Designing a minibinder against a bacterial nucleotidyltransferase domain-containing protein

The target is a bacterial nucleotidyltransferase domain-containing protein: MNELVGLSKVEEYLREQPDLRLAIIYGSMAAGRARPDSDLDVAVAGREPLLVERKMALISGLAELTGRTIDLVDLSTVGEPLLGQIIAGGRRVLGADRDHAELLRRHLFDQADFLPLRQRILRERREAWLQR

The starting binder, which is the first template for mutation: MFEEPDSPRDFFRELFEVLARIFPGRSPSLAKELYQFIDYIDTSDDDDYDDIRDILLKYIKILLED

This is the structural model for those sequences.
Amino acid sequence: MNELVGLSKVEEYLREQPDLRLAIIYGSMAAGRARPDSDLDVAVAGREPLLVERKMALISGLAELTGRTIDLVDLSTVGEPLLGQIIAGGRRVLGADRDHAELLRRHLFDQADFLPLRQRILRERREAWLQR
Amino acid sequence: MFEEPDSPRDFFRELFEVLARIFPGRSPSLAKELYQFIDYIDTSDDDDYDDIRDILLKYIKILLED
Repeated sequence: MNELVGLSKVEEYLREQPDLRLAIIYGSMAAGRARPDSDLDVAVAGREPLLVERKMALISGLAELTGRTIDLVDLSTVGEPLLGQIIAGGRRVLGADRDHAELLRRHLFDQADFLPLRQRILRERREAWLQR
Repeated sequence: MFEEPDSPRDFFRELFEVLARIFPGRSPSLAKELYQFIDYIDTSDDDDYDDIRDILLKYIKILLED
């Protein structure tokens, strides 16, 4: 019912938080598949890892605003595979291109040892050596 | 629901797609280059993933420098 209103209000609420530098909505809300009982999945970052009290305050504010269960993730501490899911499926609602690009760079280097890529590279190098 | 990439090609394609969503507001010409490269990835058998990764890093660095 209020998903469109909730997203606009969520974006405004997040922009009003002076300690946040980046915010990404992900999950069913970002995919346009939200139901009335869907969680609101939000990933945020400040300059520093968010204290638990600050995370609880953001969760409480978003829950009051939307009437939904809130999943809040701190992007400064999130690991794989969730980081990749946020990047691939998320919609940035706050932050600069630079902050978004830092997530992409982090994700790329987290996956630097992606096994199929590394195996293919090593196989090609072996074949070149054998032909010498 | 987002599935994990099945292959190195799918992994890189997803990241180029994210970049292509960022660039139109900043540089339409760079966004166009990214879409042309995504089409190249989709239509070719190129599996030189070191070069593809370096291309991806080039575009990421453009955003990091601003």

Every structure and effect described here is predicted by computer rather than measured.

Can a binder with Pro8 to Ile and Leu64 to Tyr out-bind the template? No, it is predicted to fall far short. In the template, Pro8 rests on target Phe114, while Leu64 lies against target Ala101 and Glu102 and makes a backbone hydrogen bond to Arg98. The mutant cannot be placed reliably on the target, and either mutation could be responsible.

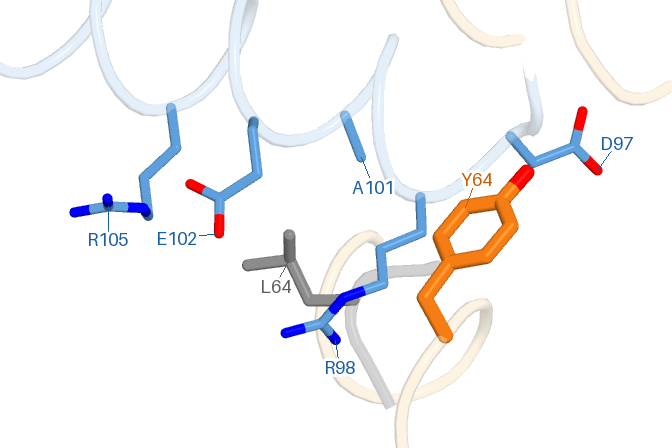
Leu64 to Tyr is overlaid on the template's pose, with the old side chain gray, the new one orange, and target Asp97, Arg98, Ala101, Glu102 and Arg105 blue. Each close-up shows one of several predicted models, with close polar atoms joined by dashes; the text goes by what most predictions agree on, which may be fewer bonds.

Is Leu64 to Phe alone likely to make the binder stickier? No, likely less sticky. No dependable bound structure emerges, but the leucine's place against target Ala101 and Glu102 suggests that a broad, rigid ring fits this part of the helix less well.

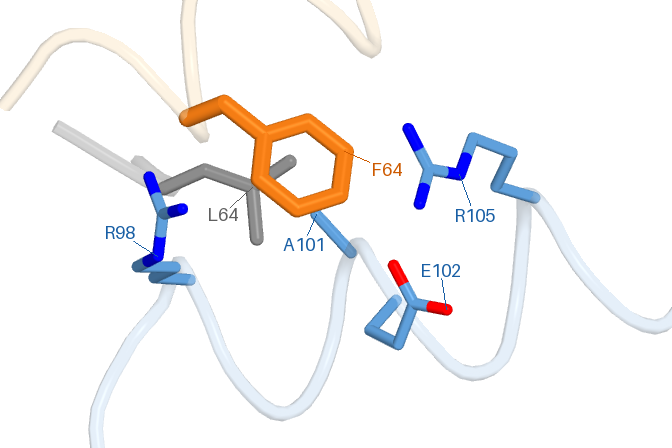
Leu64 to Phe is shown beside target Arg98, Ala101, Glu102 and Arg105.

If we mutate Asp47 to Gln and Ile60 to Phe, do we lose affinity? Yes, predicted affinity falls sharply. Asp47 sits in a loop with no lasting target contact, whereas Ile60, in helix 3, presses on target Leu104 and Arg105. Crowding by the ring is the likelier cause, although the mutant's placement is uncertain and the two mutations are not separated.

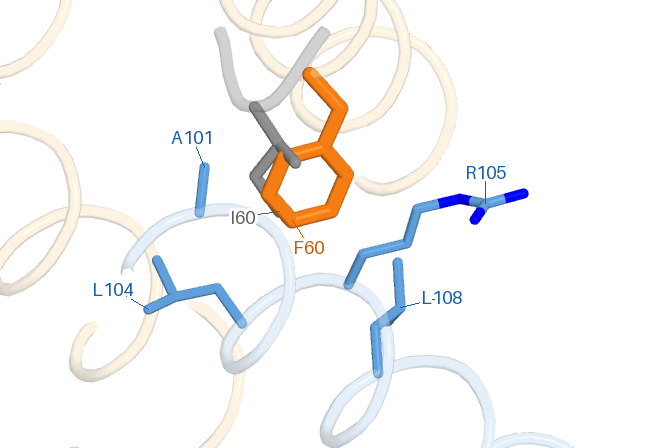
Ile60 to Phe is shown with target Ala101, Leu104, Arg105 and Leu108.

Is binding tighter or looser after Leu15 to Phe? Looser, by prediction. Leu15, in helix 1, nestles against target His107 and Leu108. Phenylalanine is also hydrophobic, so size or shape is probably the difficulty, but there is no trustworthy complex to confirm it.

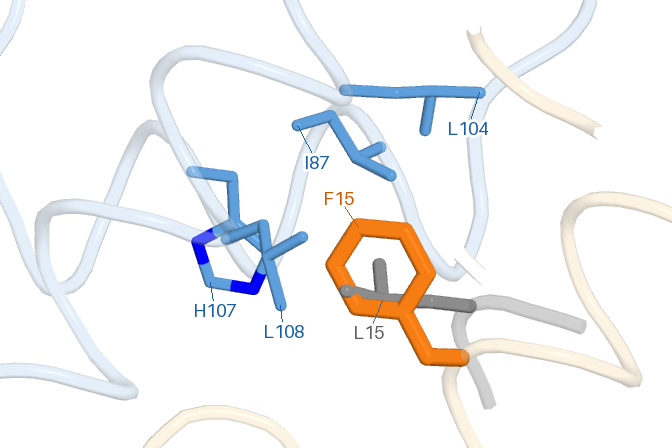
Leu15 to Phe appears among target Ile87, Leu104, His107 and Leu108.

Is Ile60 to Ala with Glu65 to Tyr expected to enhance or reduce affinity? It is expected to reduce it greatly. Glu65 has no steady partner on the target, while alanine at 60 would remove much of the surface that meets target Leu104 and Arg105. Lost packing is a reasonable inference, though this double mutant has no well-defined binding position.

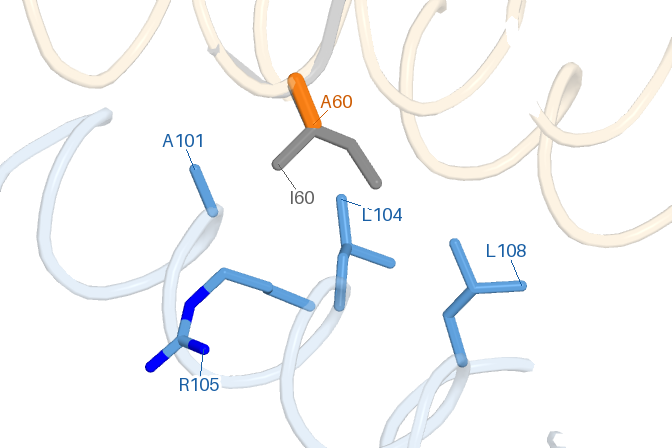
Ile60 to Ala is overlaid on the template's pose near target Ala101, Leu104, Arg105 and Leu108.

Do Tyr49 to Arg and Leu57 to Arg improve complementarity with the target? No, modelled binding becomes much worse. Both lie in helix 3, but only Leu57 makes consistent contact, covering target Leu108 and Phe109. Burying a charge against that greasy pair would be costly, which may be why no convincing complex forms. The mutation at 49 could also contribute.

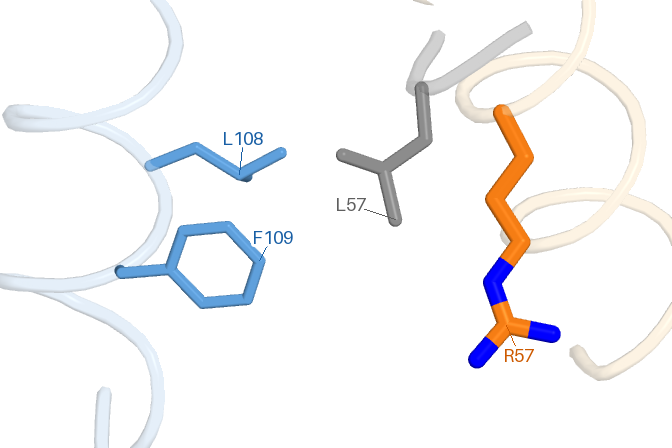
Leu57 to Arg is overlaid on the template's pose beside target Leu108 and Phe109.

Can the Glu3 to Met mutant out-bind the template? Yes, it is predicted to. The mutation replaces a negative charge in the binder's N-terminal loop with a flexible hydrophobic chain. Neither residue holds a steady contact with the target here, so the contacts do not explain the gain. This mutant becomes the template.

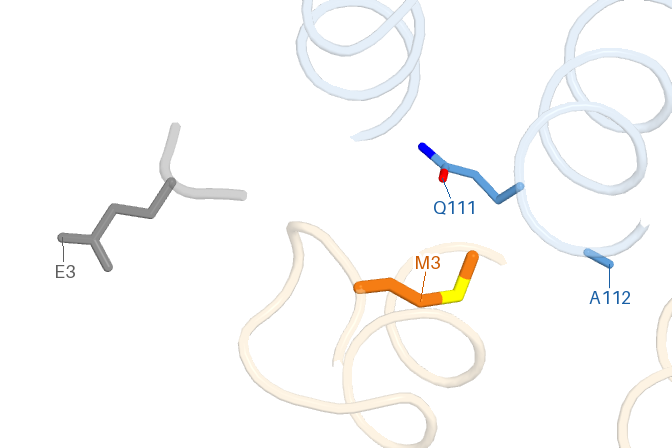
Glu3 to Met is shown near target Gln111 and Ala112, with the old binder overlaid on the new pose.

Are Ile22 to Thr and Leu64 to Ile likely to make the binder stickier? No, likely less sticky. Ile22, in helix 1, touches target Asp97 and His100, but the smaller, more polar threonine keeps only His100. Ile64 retains target Ala101 and Glu102 and adds Arg105 and Arg98, with a backbone hydrogen bond to the latter. Binder Phe12, Glu14 and Phe23 gain contacts too. The loss at 22 may outweigh all this, or isoleucine's branching may suit position 64 poorly.

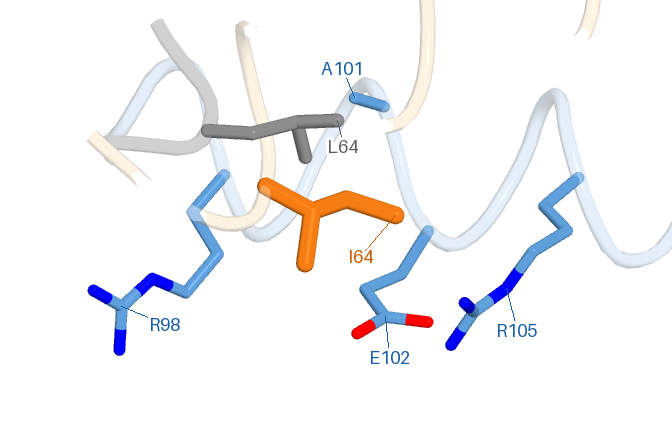
Leu64 to Ile is shown against target Arg98, Ala101, Glu102 and Arg105.

If we mutate Glu4 to Leu and Leu15 to Glu, do we lose affinity? Yes, computed affinity falls. Loop residue Glu4 only grazes target Pro81 and Gln85, and leucine there finds no stable partner. Position 15 trades its packing against target His107 and Leu108 for glancing contact with those two, Ile87 and Leu104. A carboxylate in such hydrophobic surroundings is the more plausible cause.

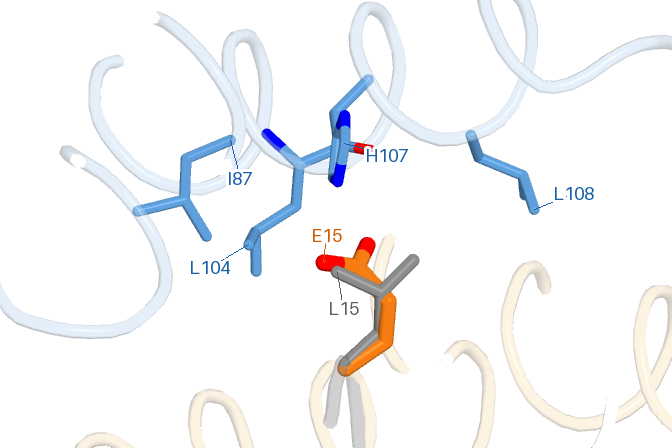
Leu15 to Glu is shown among target Ile87, Leu104, His107 and Leu108, with the old binder overlaid on the new pose.

Is binding tighter or looser after Glu14 to Asp and Arg53 to Phe? Tighter, the prediction says. Position 14 just brushes target Ala88 before and after. Arg53, in helix 3, meets only target Leu108, whereas Phe53 gathers Leu108, Phe109, Leu115 and Leu117 around its ring, and binder Tyr49 now reaches target Pro116. Filling this hydrophobic patch probably explains the gain, though the ring is not tested alone. Both mutations enter the template.

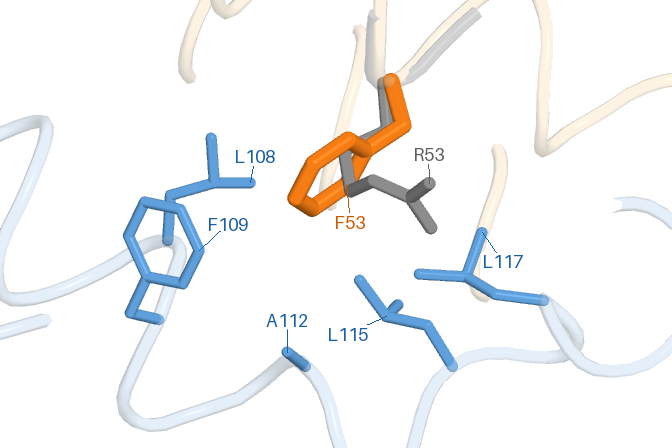
Arg53 to Phe is shown with target Leu108, Phe109, Leu115 and Leu117, with the old binder overlaid on the new pose.

Are Asp50 to Gln and Asp54 to Glu expected to enhance or reduce affinity? They are expected to do neither. In helix 3, position 50 moves its contact from target Arg120 to Arg118, and position 54 loses its salt bridge to Arg120. That bridge seems dispensable, unless the new contact compensates. The template stays as it is.

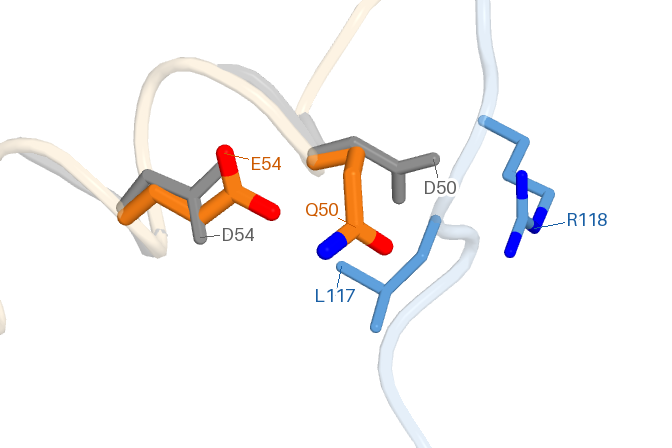
Asp50 to Gln and Asp54 to Glu are shown near target Leu117 and Arg118, with the old binder overlaid on the new pose.

Do Pro8 to Gln and Phe37 to Ile improve complementarity? Yes, modelled binding improves. Pro8, in helix 1, now touches target Pro116, and the longer glutamine reaches Leu115 as well. Binder Phe2 also settles onto target Phe114, Leu115 and Pro116. Position 37, in helix 2, has no regular target contact in either form. Removing proline may let the N-terminus lie along the target loop, although Ile37 could act indirectly. Both mutations are carried forward.

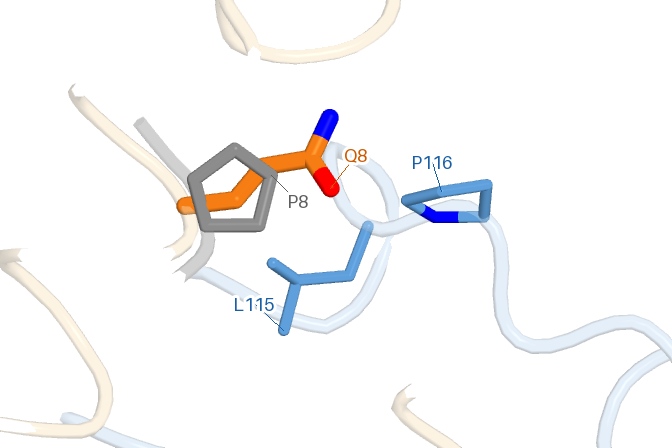
Pro8 to Gln is shown beside target Leu115 and Pro116.

Can a mutant with Ile60 to Pro and Leu64 to Asp out-bind the template? No, its predicted binding is far weaker. Together, Ile60 and Leu64 cover target Ala101, Glu102, Leu104 and Arg105. Proline tends to break a helix, and aspartate would bring a like charge near Glu102. Either could do the damage, and the mutant's position is too uncertain to say more.

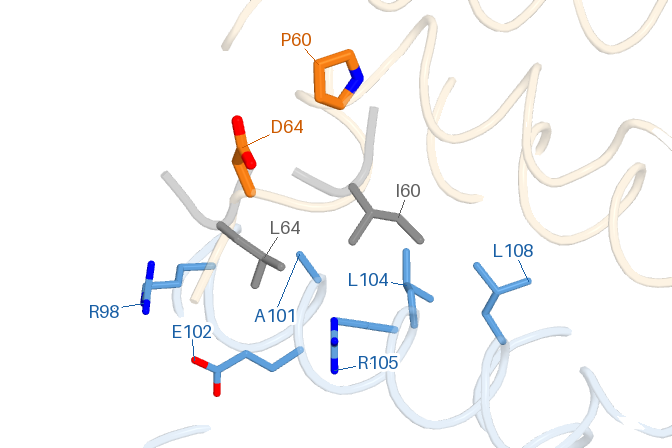
Ile60 to Pro and Leu64 to Asp are overlaid on the template's pose near target Ala101, Glu102, Leu104 and Arg105.

Is Lys61 to Glu likely to make the binder stickier? No, binding is likely unchanged. Although it adjoins Ile60 in helix 3, position 61 does not steadily engage the target with either charge, which probably explains the tolerance. The template keeps its lysine.

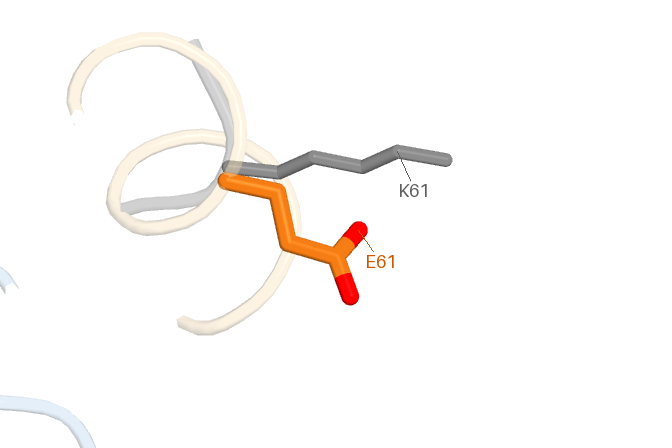
Lys61 to Glu is shown with no target residue close enough to draw.

If we mutate Val18 to Gln and Leu64 to Asp, do we lose affinity? Yes, predicted affinity drops steeply. Val18, in helix 1, sits among target Ile87, His100 and Leu104. Glutamine loses His100 but hydrogen bonds to the backbone of target Ile87 and Gly90. Asp64 forms a salt bridge with target Arg105, giving up leucine's packing and the backbone bond to Arg98. Elsewhere, binder Leu15, Arg21 and Asp50 gain contacts, while Phe53 loses target Arg120. The new polar bonds apparently do not repay the lost packing and the cost of shedding water, though the blame cannot be divided between the mutations.

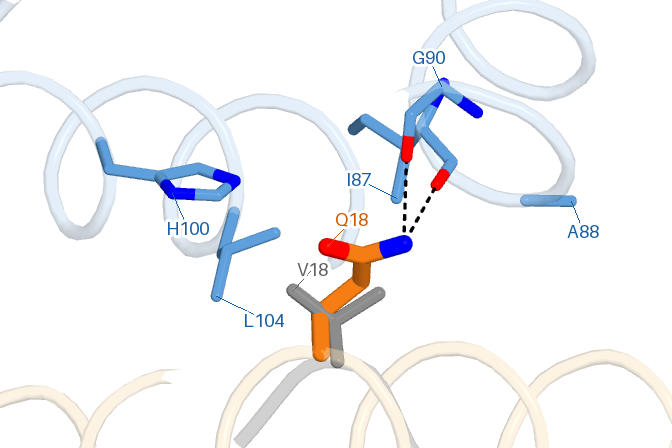
Val18 to Gln is shown among target Ile87, Ala88, Gly90, His100 and Leu104.

Is binding tighter or looser after Met1 to His and Asp54 to Glu? Neither, really, as computed. Position 1 skims target Phe114 either way, and position 54 loses a faint contact with target Arg123. Binder Asp50 picks up target Arg118, while Phe53 leaves target Arg120 and Leu64 loses its hydrogen bond to target Arg98. These shifts seem minor or cancel out, and neither mutation is kept.

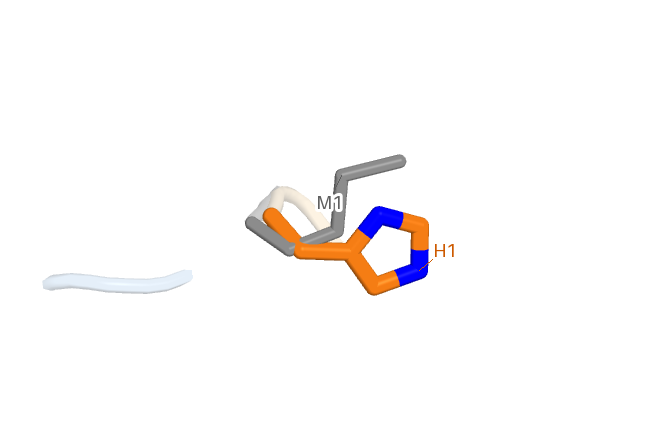
Met1 to His is shown with no target residue near enough to include.

The best design carries Glu3 to Met, Pro8 to Gln, Glu14 to Asp, Phe37 to Ile and Arg53 to Phe, and is predicted to bind far better than the start: MFMEPDSQRDFFRDLFEVLARIFPGRSPSLAKELYQIIDYIDTSDDDDYDDIFDILLKYIKILLED

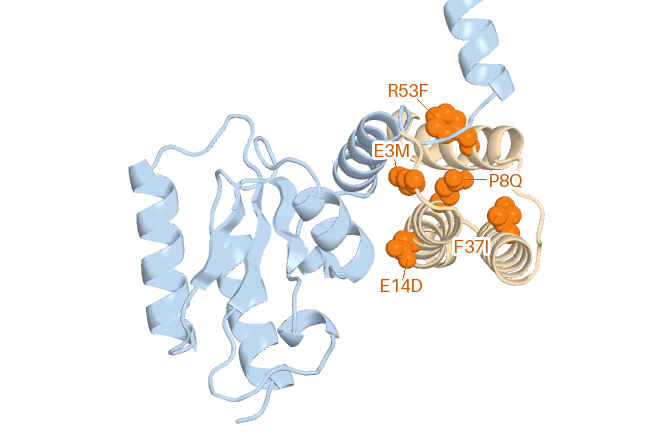
The final complex shows the target in pale blue and the binder in pale orange, with side chains that differ from the start as orange spheres.

The predictions favor a binder that lays closely fitted hydrophobic side chains along the target helix bearing Ala101, Leu104, Leu108 and Phe109. Binder helix 1 supplies Phe11, Leu15, Val18, Leu19 and Ile22, and helix 3 supplies Leu56, Leu57, Ile60, Leu63 and Leu64. They also favor covering the target loop from Phe114 to Leu117, with an aromatic ring at binder position 53 and with Phe2, Met3 and Gln8 near the N-terminus. In the final complex, Met3 lies against this loop and shares a backbone hydrogen bond with target Phe114. Polar contacts flank this core, from binder Arg26 to target Asp97 and from binder Asp50 to the backbone of target Arg118 and Gln119.

Binder positions 1, 50, 54 and 61 appear tolerant of the mutations tried. The predictions disfavor phenylalanine at 15 or 64. On the weaker evidence of paired mutations, they also argue against charges at 15, 57 or 64, polar residues at 18 or 22, and a larger, smaller or helix-breaking replacement for Ile60.